# A nanobody against a Bacillaceae IDEAL domain-containing protein

A methionine on a helix of the target, an IDEAL domain-containing protein from Bacillaceae, is where all three binding loops of the starting nanobody meet. Around it lie aromatic, polar and acidic side chains.

Target sequence: MWVLLKRKKNAGYTLFVPSGVRHEYPLVDLTEQKVVGTVIYKDKVYLKVLVNLKEDTVSVEGSVSDLGDLSMDKESYIDMFQSDARFFVNNHISDPQKYYEELNESIN

Starting nanobody: QLQLVESGGGLVQAGGSMRLSCAASGSISGYFMGWHRQAPGKQRELVAAIYSRSGLYDDSVKGRFTISRDNTKNTVYLQMNSLKVEDTAVYYCARYPNSSGIADYWGQGTQVTVSS

Structure prediction before any mutation:
């Protein structure tokens, strides 16, 4: 399975691949409606955003200031991860990477 | 169905500037919007993308290009400065439903030609 999806990963994330900045979702808990989004560069986590939709709260750790022009600003990432969290929970998506890979295959 | 219409392309001398516009037929609020380009014989490549007011840029255009948006006009812009011959391409506007980088709507493209 992993080998079959390997070549599709770059197509699903082409928006961010040229900068080297990656976005991951290490936690998507549909029951508790909690989503963690992370901003990663060269295998280091720079920003971690925990969105709790049940309590309507956001917790933020870290900073993207050291990435300069490679990344969006912190506020934009928080907005993005909140939007993604609502999308994942409302559509019952517990594995966003698998969802994106499958979407890319159906379009291409 | 959303329509995206690019405009503002044309012929420009190297070192010059040009501003592209992408008019959307509906709301773009809450979406990633982006610009891609495709030179002859090459793959289409991402140039810049924007969510809210922050932009992401390909390394080849950083410091020279600026993406911006006006949600009240449902329009996205690409300001291109210090243009190089290598920037010659058809430029496409795109909308993304999420951060995946997979667009759900594309414009028709606008030609940008940079002469030396």
């Amino acid at each position: 399975m992993w080998v079959l999806l390997k070549r599709k990963k770059n197509a699903g994330y082409t928006l961010f691949v040229p900068s080297g900045v990656r976005h991951e979702y290490p936690l998507v808990d549909l029951t508790e409606q909690k989503v963690v989004g992370t901003v990663i560069y060269k295998d280091k986590v720079y920003l971690k955003v925990l969105v709790n939709l049940k309590e309507d709260t956001v917790s933020v750790e870290g900073s993207v200031s050291d990435l300069g022009d490679l990344s969006m600003d912190k506020e934009s990432y928080i907005d993005m991860f909140q939007s993604d969290a609502r999308f994942f929970v409302n559509n019952h998506i517990s594995d966003p990477q698998k969802y994106y890979e499958e979407l890319n295959e159906s379009i291409n | 169905q959303l329509q995206l219409v690019e405009s503002g392309g044309g012929l420009v001398q190297a070192g010059g500037s040009m501003r592209l516009s992408c008019a959307a037929s509906g709301s773009i609020s809450g979406y990633f919007m982006g610009w891609h380009r495709q030179a002859p014989g090459k793959q289409r490549e991402l140039v810049a993308a924007i969510y809210s007011r922050s932009g992401l840029y390909d390394d080849s255009v950083k410091g020279r290009f600026t993406i911006s948006r006006d949600n009240t006009k449902n329009t996205v812009y690409l300001q291109m400065n210090s243009l190089k011959v290598e920037d010659t391409a058809v430029y496409y506007c795109a909308r993304y439903p999420n951060s995946s980088g997979i667009a759900d709507y594309w414009g028709q493209g606008t030609q940008v030609t940079v002469s030396s």

Every structure and outcome here is computed, with nothing measured in a laboratory. Numbering is sequential along each chain and follows no antibody scheme.

The methionine, target M80, touches binder F32 in CDR1, Y51 in CDR2 and S99 in CDR3. Each step mutates the working design, the best one so far.

## Step 1: N98Y and I102S

If N98Y with I102S is tested, it is expected to come out behind the starting design. In CDR3, N98 rests on target Y100, and I102 on target G12, N104 and I107. Serine may give up useful nonpolar contact, but the variant has no reliable pose to confirm this. Neither mutation is kept.

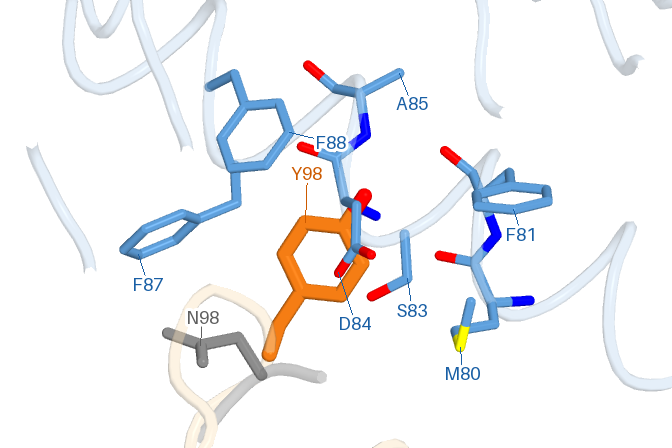
N98Y laid onto the earlier pose near target D84, F87 and F88, with the old side chain gray, the new one orange and target residues blue. Here and below, any dashes link polar atoms that lie close in one sampled model; a bond that most other predictions lack is treated as absent in the text.

## Step 2: Y51F, Y57L and N98Y

Relative to the working design, the combination of Y51F, Y57L and N98Y is predicted to bind far better. In CDR2, F51 keeps target D79 and M80 but leaves M72, while position 57 makes no steady contact in either form. Binder Y98 lies against target D84, F87, F88 and Y99, a largely aromatic patch that plausibly suits a ring. Binder G30 gains a backbone hydrogen bond to target S83, and binder P97 reaches target F87. No mutation can be credited alone, and all three are carried forward.

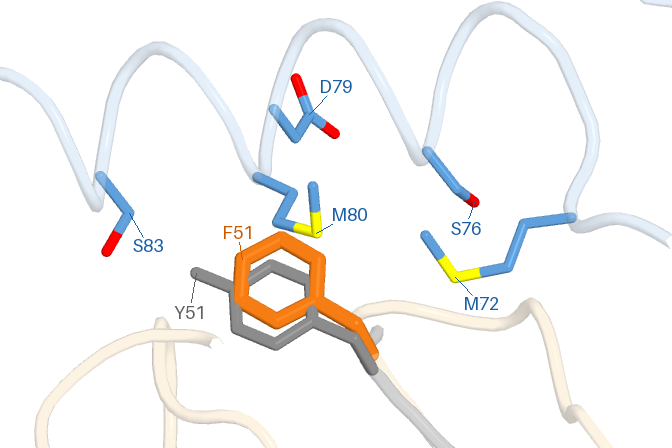
Y51F beside target M72, D79 and M80.

## Step 3: S54G, Y96F and Y98T

The affinity prediction for S54G, Y96F and Y98T is a steep decline from the working design. In CDR2, S54 touches target M72 and hydrogen-bonds to target S76; Y96 in CDR3 has no steady partner. Glycine removes the serine hydroxyl and threonine removes the ring at 98. Either loss could matter, but the variant cannot be placed with confidence and is dropped.

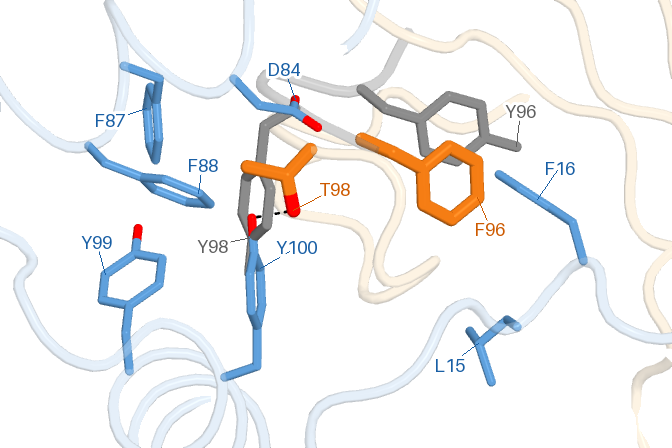
Y98T and Y96F with target L15, F16, F87 and F88.

## Step 4: G101K

If G101K is tested, it is expected to fall far behind the working design. G101 in CDR3 has no steady contact, though target L15, F16 and Y100 are nearby. A charged side chain may be unwelcome in such nonpolar company, although no dependable pose supports that inference. Glycine stays.

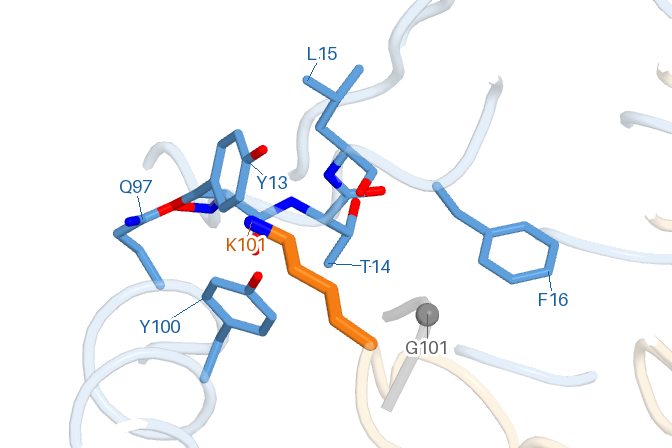
G101K laid onto the earlier pose near target L15, F16 and Y100.

## Step 5: S100R and G101K

Relative to the working design, S100R with G101K is predicted to bind far worse. Binder S100 ordinarily lies against target Y100; with two positive charges added to CDR3, the placement becomes uncertain. The lysine alone already causes a large decline, so the arginine cannot be judged. Both are discarded.

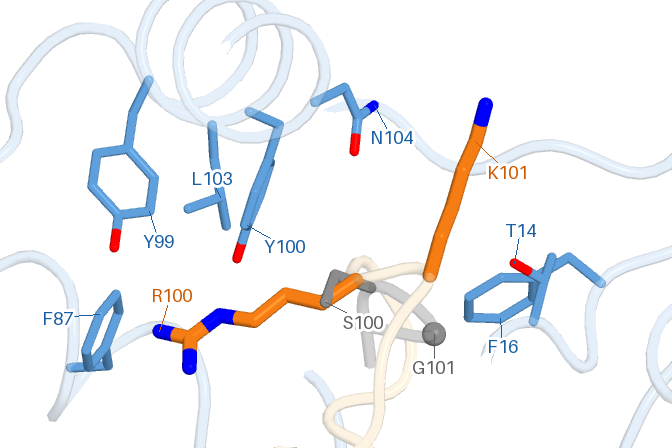
S100R and G101K with target F16, Y100 and L103.

## Step 6: F51V and S54Y

For F51V with S54Y, computed affinity drops sharply from the working design. Valine offers less reach toward target D79 and M80 than phenylalanine, and tyrosine may be too bulky where serine bonds to target S76. No trustworthy pose distinguishes these explanations, and CDR2 is left as it was.

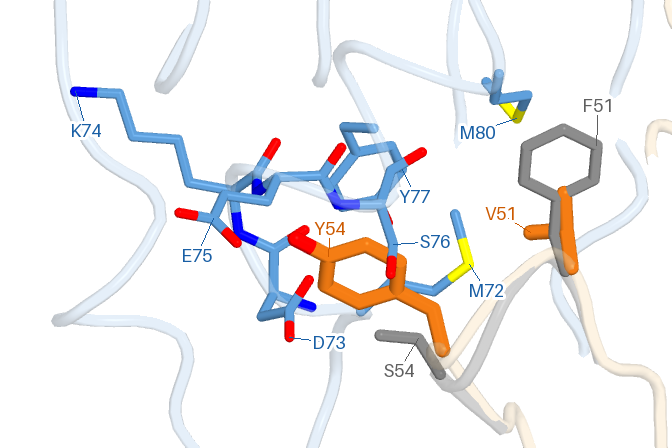
S54Y and F51V laid onto the earlier pose near target M72, S76 and M80.

## Step 7: S54Y, D58T and S99T

If S54Y, D58T and S99T are tested together, the prediction puts them far behind the working design. Binder S99 hydrogen-bonds to target H23, Y25 and D84, a network that an extra methyl group could disturb. D58 in CDR2 has no steady contact. With S54Y also present and the new pose unresolved, the cause remains open, and the set is rejected.

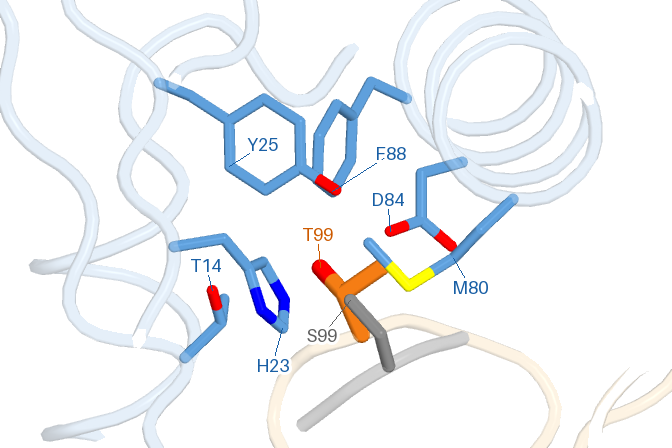
S99T laid onto the earlier pose near target H23, Y25 and D84.

## Step 8: F51L and Y98V

Relative to the working design, F51L with Y98V is modelled as binding far worse. The rings facing target M80 and the patch around target F87 both give way to smaller aliphatic groups, and no convincing pose emerges. Hydrophobicity alone seems insufficient at one or both positions. The rings stay.

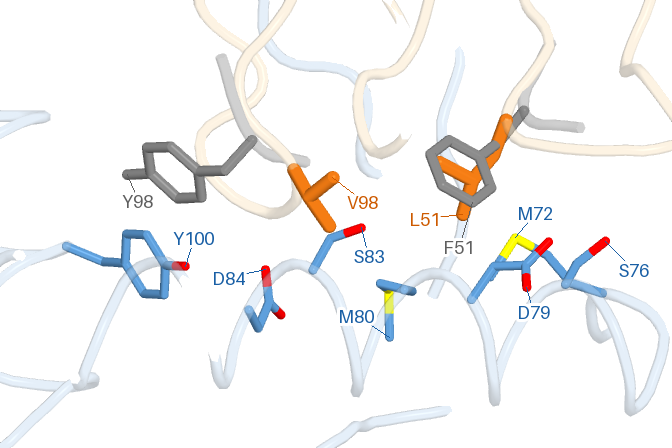
Y98V and F51L with target D79, M80 and D84.

## Step 9: G30N and P97I

The affinity prediction for G30N with P97I is an improvement over the working design. In CDR1, N30 only grazes target S83, to which the glycine backbone was bonded. In CDR3, I97 meets target L103 where proline met F87, a reasonable pairing of aliphatic side chains.

Binder S52 gains contact with target S76 and a hydrogen bond to D79, and binder L46 reaches target V17, while binder Y98 loses target D84, F88 and Y99. This mixed exchange does not clearly explain the gain. Both mutations are kept.

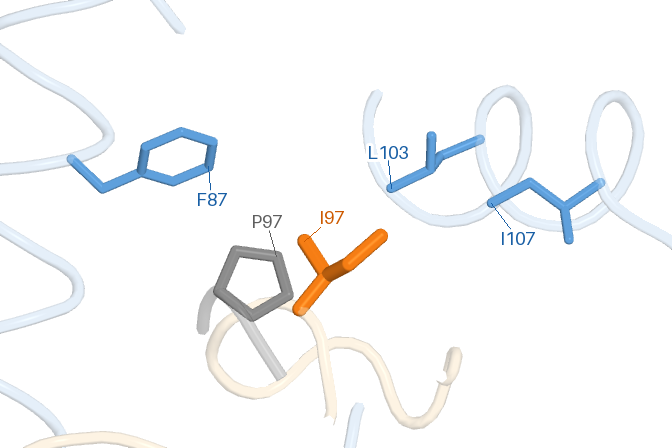
P97I with target F87, L103 and I107.

## Step 10: G101P

If G101P is tested, it is expected to come out ahead of the working design. Glycine merely brushes target T14 and L15, whereas proline sits against target L15 and Y100. Binder N30 forms the backbone bond to target S83, binder I97 adds target F87, and binder Y98 regains target D84, though binder L46 leaves target V17. Set beside the lysine result, this suggests that position 101 prefers a nonpolar side chain. Proline enters the working design.

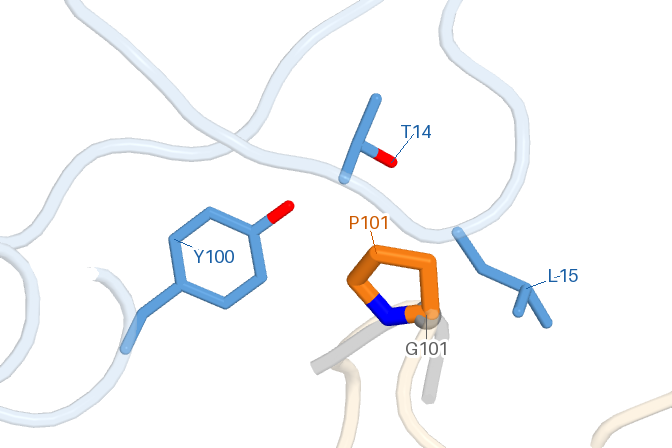
G101P with target T14, L15 and Y100.

## Step 11: A49R, S99M and P101L

Relative to the working design, the set A49R, S99M and P101L is predicted to bind far worse. In CDR2, R49 hardly reaches target F16, against which alanine sat. Binder M99 touches target D84 but lacks serine's hydrogen bonds to target Y25 and D84, and binder L101 trades target L15 and Y100 for F16. The pose shifts as well. The lost bonds are a plausible cause, though not an isolated one, and none of the three is adopted.

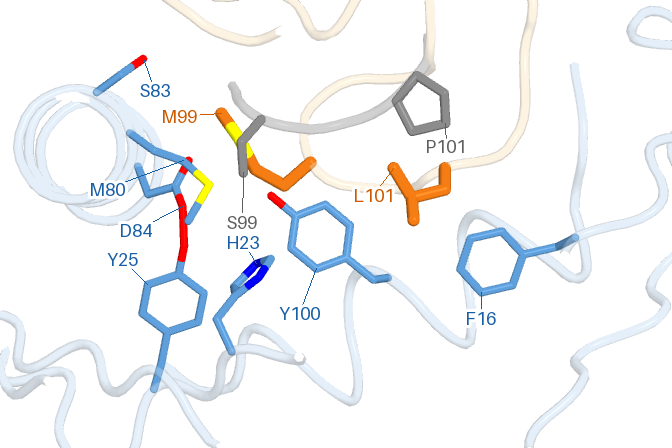
S99M and P101L with target F16, Y25, D84 and Y100.

## Step 12: S54Y and S99N

For S54Y with S99N, predicted affinity falls steeply from the working design. Binder S54 by now hydrogen-bonds to target S76 and to both the backbone and side chain of target D73, while binder S99 bonds to target Y25 and D84. The replacements can also form hydrogen bonds, but perhaps not in spaces that fit serine. The variant finds no reliable pose and is set aside.

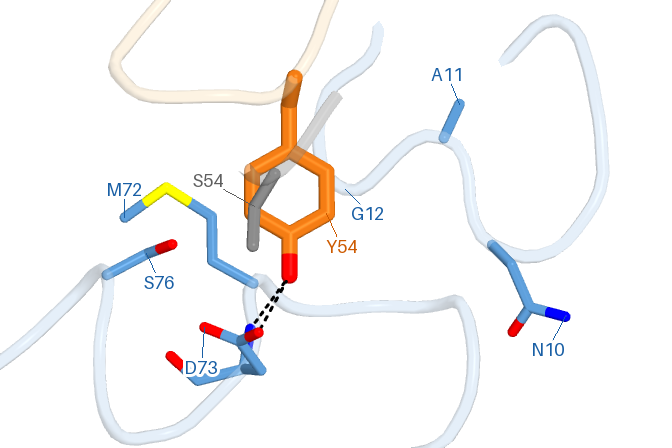
S54Y with target M72, D73 and S76.

## Step 13: S99Y and I102F

If S99Y with I102F is tested, it is expected to trail the working design. The new tyrosine loses serine's hydrogen bonds and only skims target D84 and Y100. Binder F102 keeps target N104 and I107 but gives up isoleucine's contacts with target Y100 and L103. The pose shifts, adding CDR2 contacts while binder I97 and Y98 lose some of theirs, which suggests that the larger rings unseat CDR3. Neither is retained.

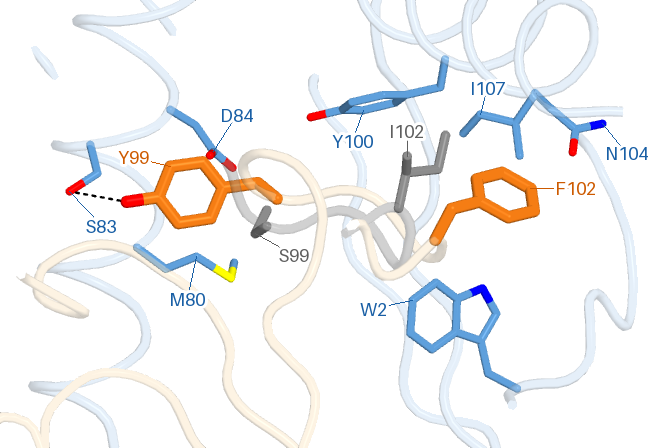
S99Y and I102F with target D84, Y100, N104 and I107.

## Step 14: S99A and I102T

Relative to the working design, S99A with I102T is predicted to bind far worse. Alanine, lacking the hydroxyl, makes only glancing contact with target Y13, Y25 and D84. Threonine hydrogen-bonds to target N104 but loses the packing against target Y100, L103 and I107. Shrinking this pair evidently serves no better than enlarging it, and both mutations are dropped.

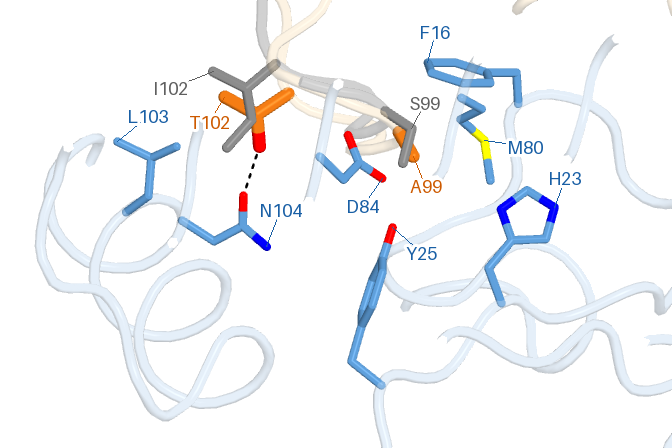
S99A and I102T with target Y25, D84, L103 and N104.

## Step 15: F32I and Y98W

The affinity prediction for F32I with Y98W is a large decline from the working design. Binder F32 touches target L15, M72 and M80, whereas I32 has no steady contact. Binder W98 spreads over target Y25, D84, F87, F88 and P96 and hydrogen-bonds to D84, while framework K62 loses its salt bridge to target D69. The losses may outweigh the tryptophan's contacts, or its bulk may itself be costly. The working design stands.

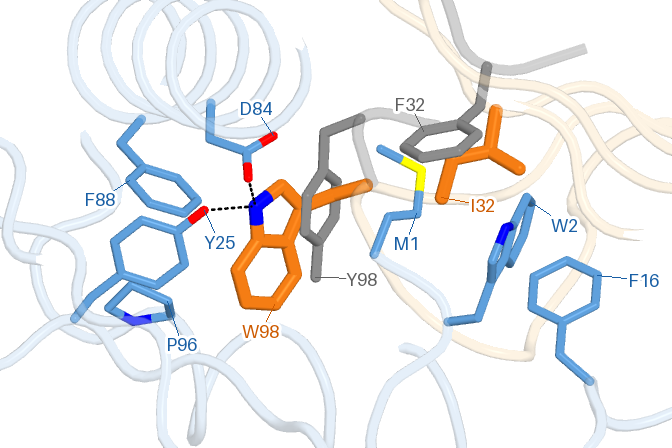
Y98W and F32I with target Y25, D84, F88 and P96.

## Step 16: F32L and P101L

If F32L with P101L is tested, it is expected to come out ahead of the working design. Binder L32 retains only a faint touch on target M80, so the ring's contacts appear dispensable here. Binder L101 lies against target L15 and F16, in keeping with a nonpolar preference. Binder F51 adds a backbone hydrogen bond to target S76 and contact with S83, and binder S52 settles against target D79, while binder A49 leaves target F16. Both mutations are kept and share the credit.

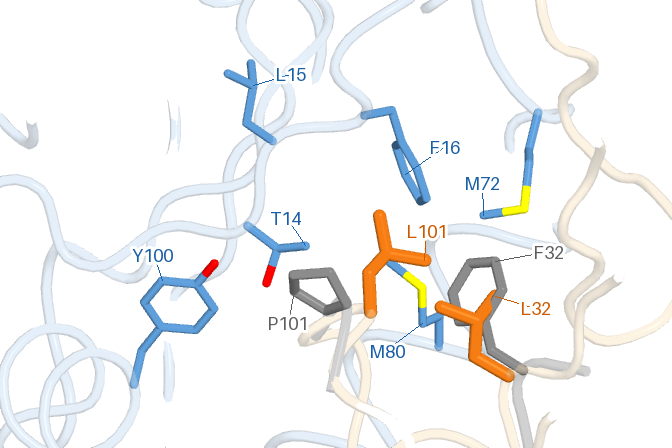
P101L and F32L with target L15, F16 and M80.

## The resulting design

The best design overall carries G30N, F32L, Y51F, Y57L, P97I, N98Y and G101L. It is predicted to bind far better than the start, with a confidently modelled interface.

Final sequence: QLQLVESGGGLVQAGGSMRLSCAASGSISNYLMGWHRQAPGKQRELVAAIFSRSGLLDDSVKGRFTISRDNTKNTVYLQMNSLKVEDTAVYYCARYIYSSLIADYWGQGTQVTVSS

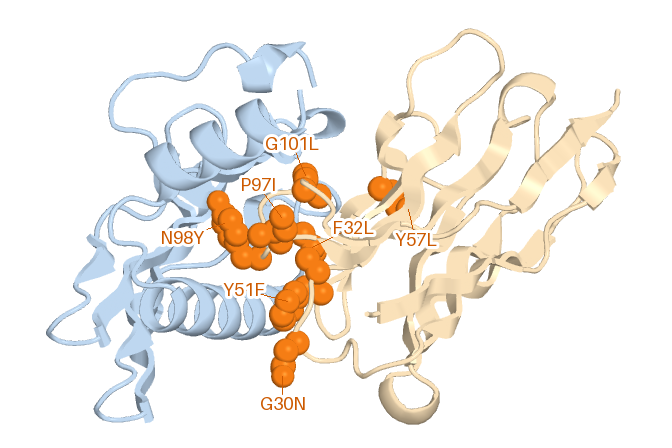
The whole final complex, with the target pale blue, the binder pale orange and side chains that differ from the start as orange spheres.

## What this target wants from a binder

The predictions favor an interface carried by CDR2 and CDR3, each pairing a ring with a small hydrogen-bonding side chain. In CDR2, F51 covers target M80 while S54 bonds to target D73 and S76. In CDR3, Y98 meets target F87, F88 and Y99 while S99 bonds to target D84. At the edge, binder R53 and K62 form salt bridges with target D73 and D69, respectively.

They also favor aliphatic side chains along CDR3: I97 against target F87 and L103, leucine or proline at 101 against target L15, and I102 along the target helix from Y100 to I107. Binder position 32 need not be aromatic.

The clearest thing to avoid is lysine at binder position 101. Predicted binding also falls in every variant that replaces binder S54, S99 or I102, or removes the ring at 51 or 98, although those mutations always come with others and their individual costs remain inferred.